Designing a minibinder against a folate pathway kinase

The target is 2-amino-4-hydroxy-6-hydroxymethyldihydropteridine diphosphokinase from Actinomycetota, or possibly one domain of it: MRAFLGLGSNLGDRQAHLRTAVAGLPDVVAVSPLYETDPVGGPPQGAYLNAVVELDSDRSPRQLLSLAQELEVRAGRCRAERFGPRTLDIDVLLVGDLTVDEPDLVVPHPRMWQRRFVVAPLGDLAPDVVPVGALEASEGTVRRLTLTLSLNEVGGRDR

The starting design is a minibinder of 93 residues: VNNYAVYVEDDKLVIENLDSGSETKVKLEDFTDDIDLGDYDFLPILRKDGDGLRIIIKVYAKDSDDDSEAYATVDITIDVNTDKITRLTVDFN

The predicted pose of the binder on its target:
Amino acid sequence: MRAFLGLGSNLGDRQAHLRTAVAGLPDVVAVSPLYETDPVGGPPQGAYLNAVVELDSDRSPRQLLSLAQELEVRAGRCRAERFGPRTLDIDVLLVGDLTVDEPDLVVPHPRMWQRRFVVAPLGDLAPDVVPVGALEASEGTVRRLTLTLSLNEVGGRDR
Amino acid sequence: VNNYAVYVEDDKLVIENLDSGSETKVKLEDFTDDIDLGDYDFLPILRKDGDGLRIIIKVYAKDSDDDSEAYATVDITIDVNTDKITRLTVDFN
């Protein structure tokens, strides 16, 4: 199945955090360009780097969420109770044609089409999954970056 | 490991294998006239293609809005054993 995860970071070496996330995800087959977005409101903090990754995976939405949470903890575990920016956010966006509507997991992601920092990189990566007009209808401002995350081969097995 | 960088240098699109230092250069002038590469952003997508690598580059005008479509898409297939381009296409929007 084609699965799509959203990646974000606005703390520390943001690009390194995203590269580490890609390296820790099994079955990655493509990585979108990077985009930069200013945080909305709140205290002063750095801008986000955002990307989308495509997986060719047999994992369920729940399994992908658990993996995402594990990688987020690794990136920021020592500051779990701290208020402030995020070292790594991973959102489960799409998992094939599956739908999930549970209190802690909704697939397709309920806000993905409203978020330009998702729709822009997803549209670059997989225009076939983006509804016509979704980019123009999405909210927020993004800046295009001519950097990319390296694709790393991480064994083919589920961990 | 597919570890490549894509950038523009001296009016050419450069693809560098970061492990070997090998560079492949593409003159986009062969596909379109009257273009100044300095007026565009080049956004690469790295895609696994079997045992090979495909690099898809979305080309955006620097003055375009963030909700604009890409000006062009450059689609490159690289043989990872030789770092040679085996297929290159350019599609204009």

The site includes the target's stretch from V29 to Y35, the helical residues R116, D124 and L125, and the C-terminal region around R144 and beyond. Strand 4 of the binder pairs with the target backbone at V29 and V31, while a binder loop, S64 to D67, reaches toward target R144, R116 and L135. All structures and binding effects described here are computed, and none is measured. Each step makes a mutation in the parent, meaning the best design so far.

The first step is D67Q, at a binder loop residue that rests against target L135. The mutation is predicted to be harmless but brings no gain, so the parent stays. The glutamine lies against target E136 instead, which suggests an even trade between neighbouring contacts.

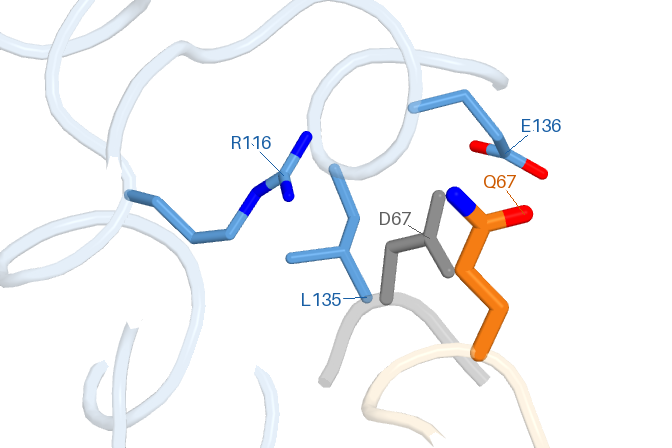
D67Q is shown with the old side chain in gray, the new one in orange, and target R116, L135 and E136 in blue. Dashes in these pictures mark polar contacts in a single prediction; the discussion ignores those that don't recur across predictions.

I45K changes a strand 4 isoleucine that sits against target P33, D124 and L125. It is predicted to be very harmful, and the binder can no longer be placed reliably on the target. Lysine might seem a good partner for D124, but the position probably needs a nonpolar group against the proline and leucine, where burying a charge is costly.

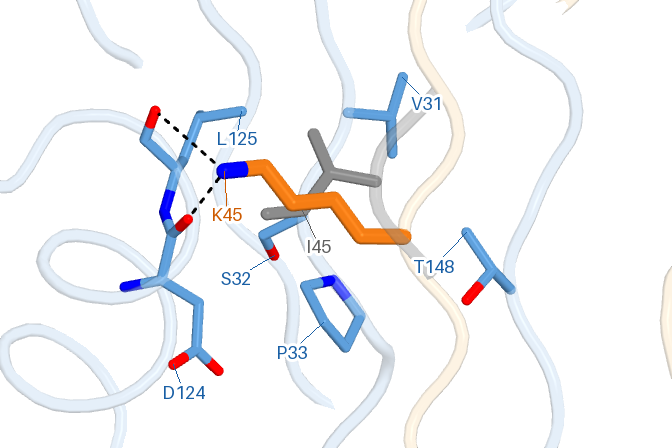
I45K is shown with target residues including P33, D124 and L125.

V1G removes the side chain of the binder's first residue, which only grazes target N152. This is predicted to be helpful, and the variant becomes the parent. The backbone of G1 hydrogen bonds to target E153. In binder strand 1, N2 and Y4 gain backbone pairing with target E153 and L151, respectively, and N3 bonds to the E153 backbone. Binder L46 loses its contact with target S150, as does binder K58 with target D124. Glycine's flexibility likely lets strand 1 settle alongside the target's C-terminal strand.

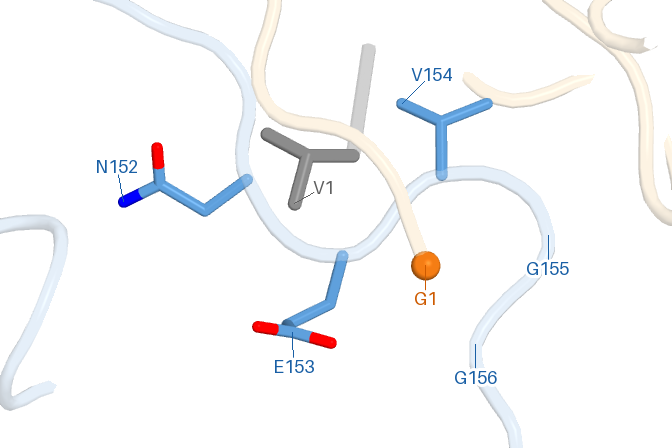
V1G is shown beside target residues N152 to G156.

L43V shortens a strand 4 leucine that touches target P33, Y35 and R144. The step is predicted to be strongly harmful. Valine keeps P33 and R144 and meets target D124, but it loses Y35. The binder shifts, and its N2 no longer pairs with target E153 and V154. Leucine's reach seems to help set the position of the whole binder.

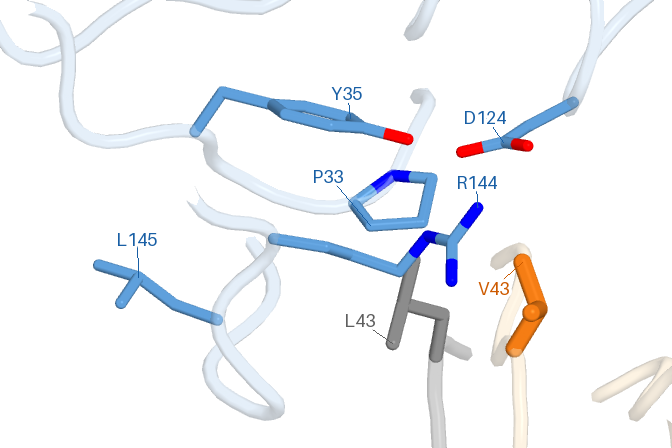
L43V is shown with target P33, Y35, D124, R144 and L145.

Next door on strand 4, F42V replaces a phenylalanine that makes only marginal contact with target T146. It is predicted to be very harmful. Valine touches T146 just as lightly, so the local contacts do not explain the result. Some contacts form elsewhere while binder N2 loses its pairing, and the ring may support the binder's own shape.

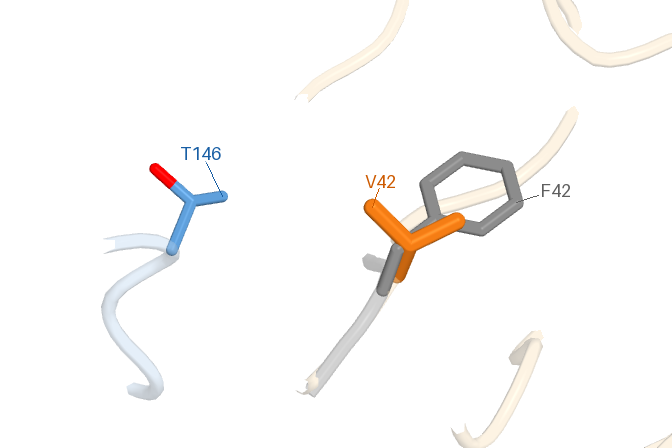
F42V is shown next to target T146.

R47L alters a strand 4 arginine that forms a salt bridge with target E54, hydrogen bonds to the backbone of target L125 and leans on target A30, all while lying near the like charge of target R2. The mutation is predicted to be severely harmful, leaving no dependable binding arrangement. Leucine cannot make arginine's polar bonds, which apparently outweigh any repulsion from R2.

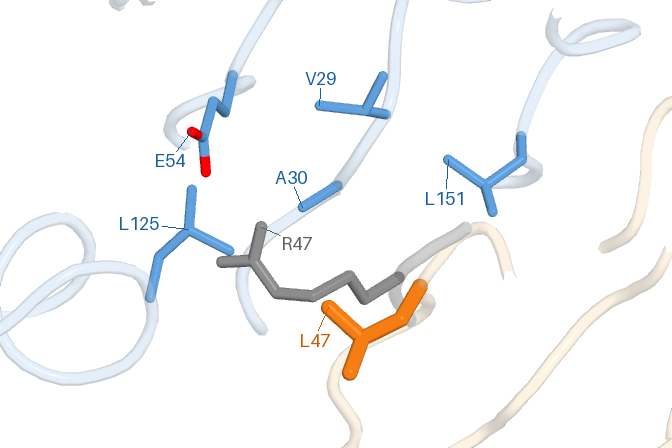
R47L is shown with target residues including A30, E54 and L125.

P44K replaces the strand 4 proline that lies against target T146, L147 and T148. This is predicted to be very harmful, and where the variant would sit is uncertain. Proline is compact and restricts the backbone, so a long, charged lysine plausibly spoils both the close fit and the local shape of the strand.

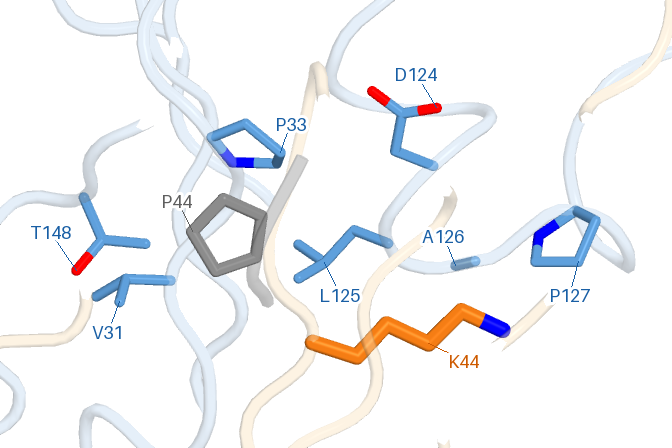
P44K is laid onto the parent's pose, with target residues including V31, P33 and T148.

L46A trims a strand 4 leucine that pairs with the backbone of target V31 and nestles against target V31, T148 and L151. The trimming is predicted to be highly harmful. Alanine keeps the backbone bond but loses the packing, and binder N2 comes unpaired. Strand pairing alone appears insufficient here without a sizeable nonpolar side chain.

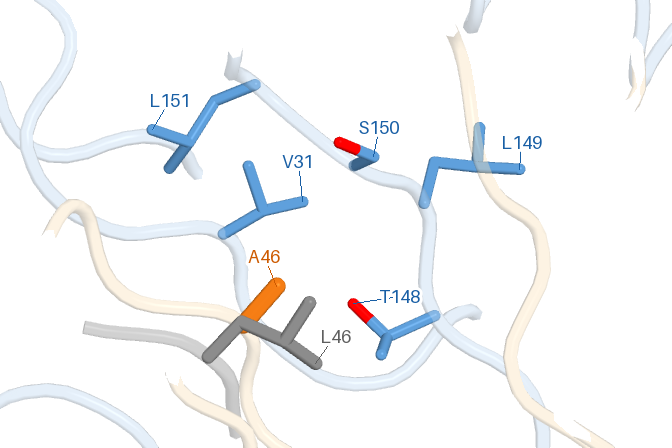
L46A is shown with target V31 and T148 to L151.

K48T acts further along strand 4. The lysine pairs with target V29, hydrogen bonds to the target backbone at V28, N152 and E153, and lies along target V29, L151 and V154. The step is predicted to be very harmful. Threonine retains only the V29 contacts, and binder strand 1 loses some of its own. Lysine probably bridges the two target segments, packing with its carbon chain and bonding with its amino tip.

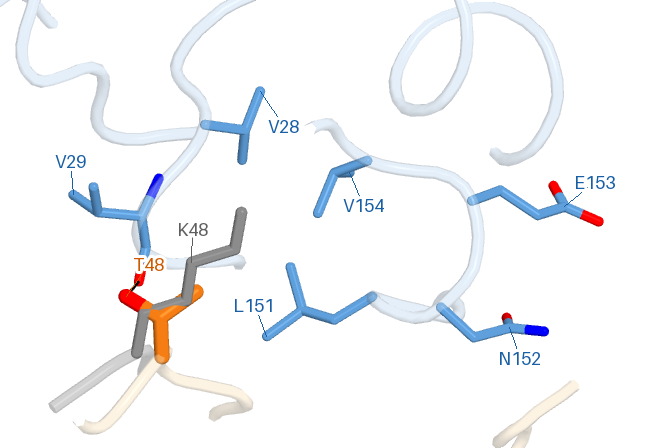
K48T is shown with target V28, V29 and L151 to V154.

D41S changes a strand 4 aspartate in contact with target R144. It is predicted to be strongly harmful. Serine makes no lasting contact with the target, and binder N2 and N3 lose hydrogen bonds. A negative charge beside the arginine likely helps hold this end of the strand.

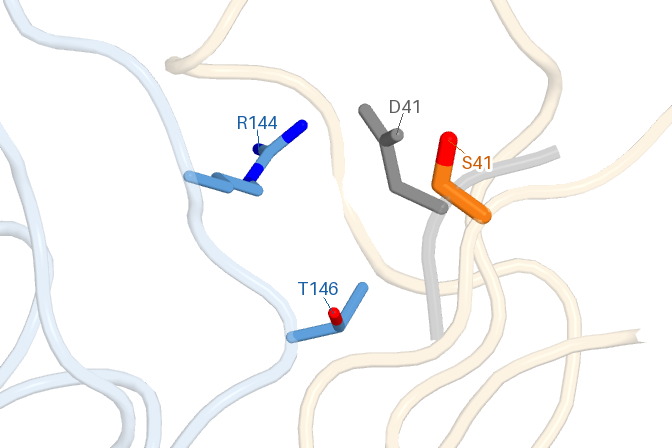
D41S is shown with target R144 and T146.

D67H returns to the loop aspartate, which in this parent touches target L135 and E136, close to the latter's negative charge. The mutation is predicted to be harmful. Histidine keeps both neighbours and removes the like-charge pairing, but binder N3 loses its bond to target E153, and binder L46 its packing against target V31. The bulkier ring may disturb the fit elsewhere.

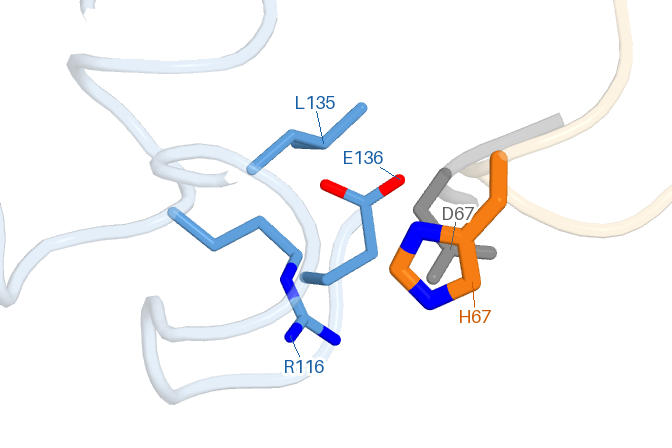
D67H is shown with target R116, L135 and E136.

V8A shrinks a strand 1 valine that rests on target T146. This step is predicted to be helpful, so the parent now carries both V1G and V8A. Alanine still touches T146 and adds a backbone-to-backbone hydrogen bond with it. The smaller side chain presumably lets the main chains approach, extending the pairing along strand 1.

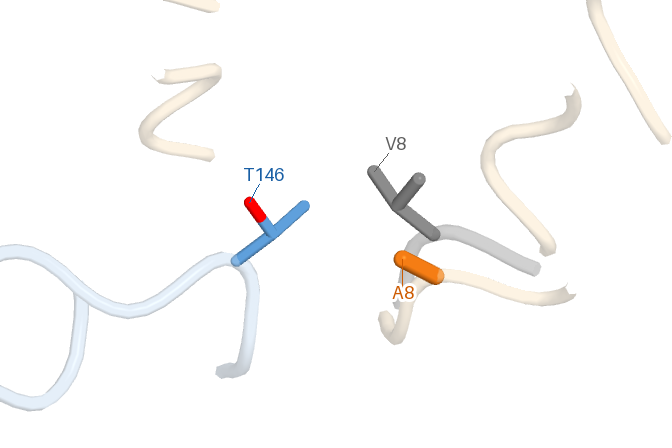
V8A is shown next to target T146.

D67T puts threonine in place of the loop aspartate, which still sits against target L135 and E136. It is predicted to be harmful. Both contacts persist, but the binder shifts, gaining contacts at target T146 and L147 while its N2 comes unpaired. Since glutamine, histidine and threonine all remove the charge without benefit, repulsion from E136 is probably not a limiting factor.

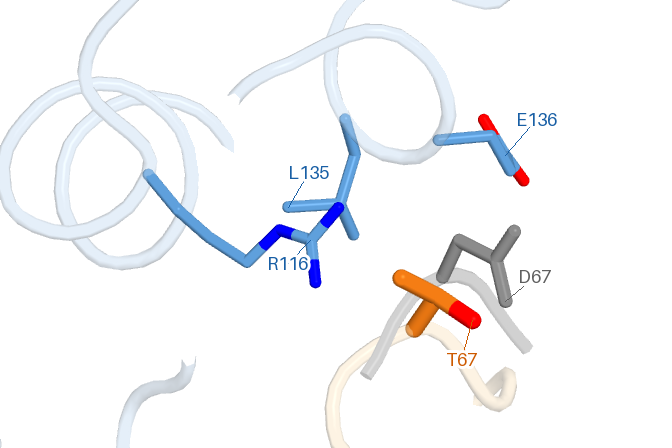
D67T is shown with target R116, L135 and E136.

V80P changes a binder loop valine that brushes target V154 and G155. The change is predicted to be harmful. Proline has no consistent target contact, and binder N2, N3 and Y4 lose contacts with target E153 or V154. Its rigid backbone may reshape the loop beside this part of the interface.

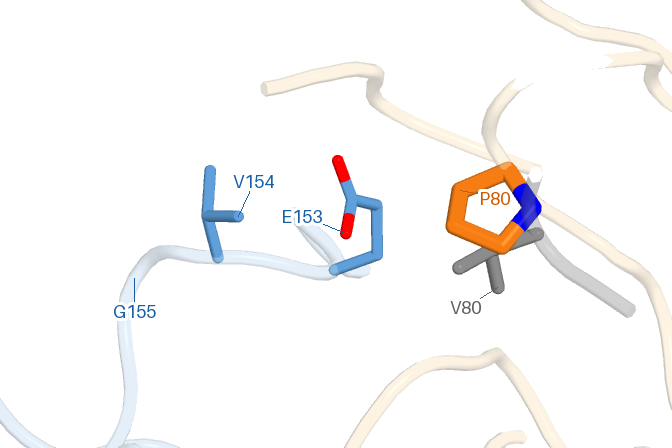
V80P is shown with target E153, V154 and G155.

L46N puts a polar residue of similar size in place of the strand 4 leucine that contacts target V31, T148 and L151. It is predicted to be very harmful. Asparagine only skims target V29, A30 and L151, the backbone bond to V31 disappears, and the binder moves. Together with L46A, this suggests that the position needs both bulk and nonpolar character.

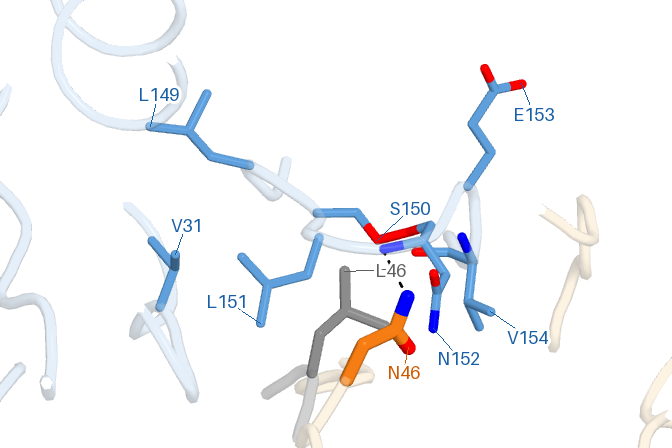
L46N is shown with target V31 and L149 to V154.

A5M lengthens a strand 1 alanine that lightly touches target T148, L149 and S150. The mutation is predicted to be harmless, with no advantage, and is not kept. Methionine also reaches target Q15, R19 and L147, but all its contacts are glancing, which may be why the extra length adds nothing.

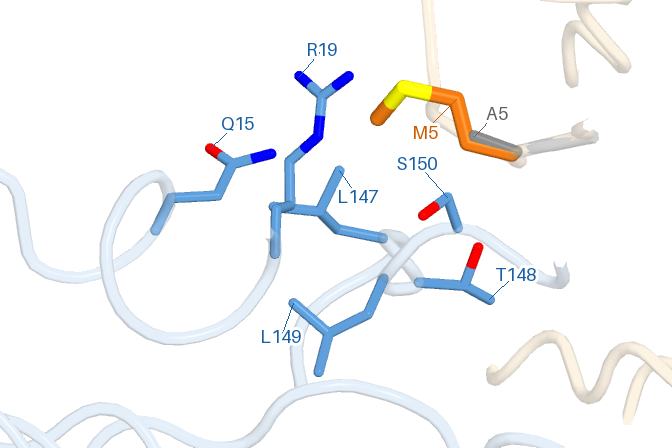
A5M is shown with target Q15, R19 and L147 to S150.

The best design carries V1G and V8A, and is predicted to be a far better binder than the starting design: GNNYAVYAEDDKLVIENLDSGSETKVKLEDFTDDIDLGDYDFLPILRKDGDGLRIIIKVYAKDSDDDSEAYATVDITIDVNTDKITRLTVDFN

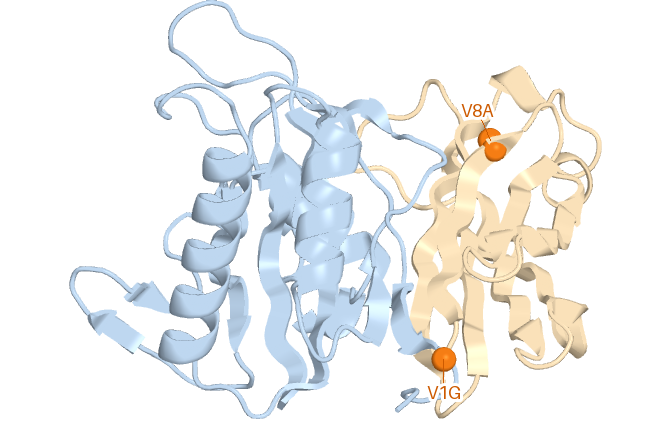
The final complex is shown with the target in pale blue, the binder in pale orange, and the changes V1G and V8A as orange spheres.

The predictions favor a binder that pairs with this target through two strands, with strand 4 along target V29 and V31 and strand 1 along target T146 to V154. Small residues at binder positions 1 and 8, glycine and alanine respectively, appear to let the strand 1 pairing form.

On binder strand 4, the favored side chains are an acid at 41 for target R144, leucines at 43 and 46 and isoleucine at 45 for nonpolar packing, and proline at 44. Long basic residues suit its far end, with arginine at 47 reaching target E54 and lysine at 48 reaching the target backbone. Phenylalanine is preferred to valine at 42 despite its limited contact.

The predictions argue against shortening these side chains, putting polar or charged groups at binder positions 44 to 46, or placing proline at 80. They also give no reason to remove a like charge for its own sake, since binder R47 and D67 both sit near one and no replacement tried improves on either.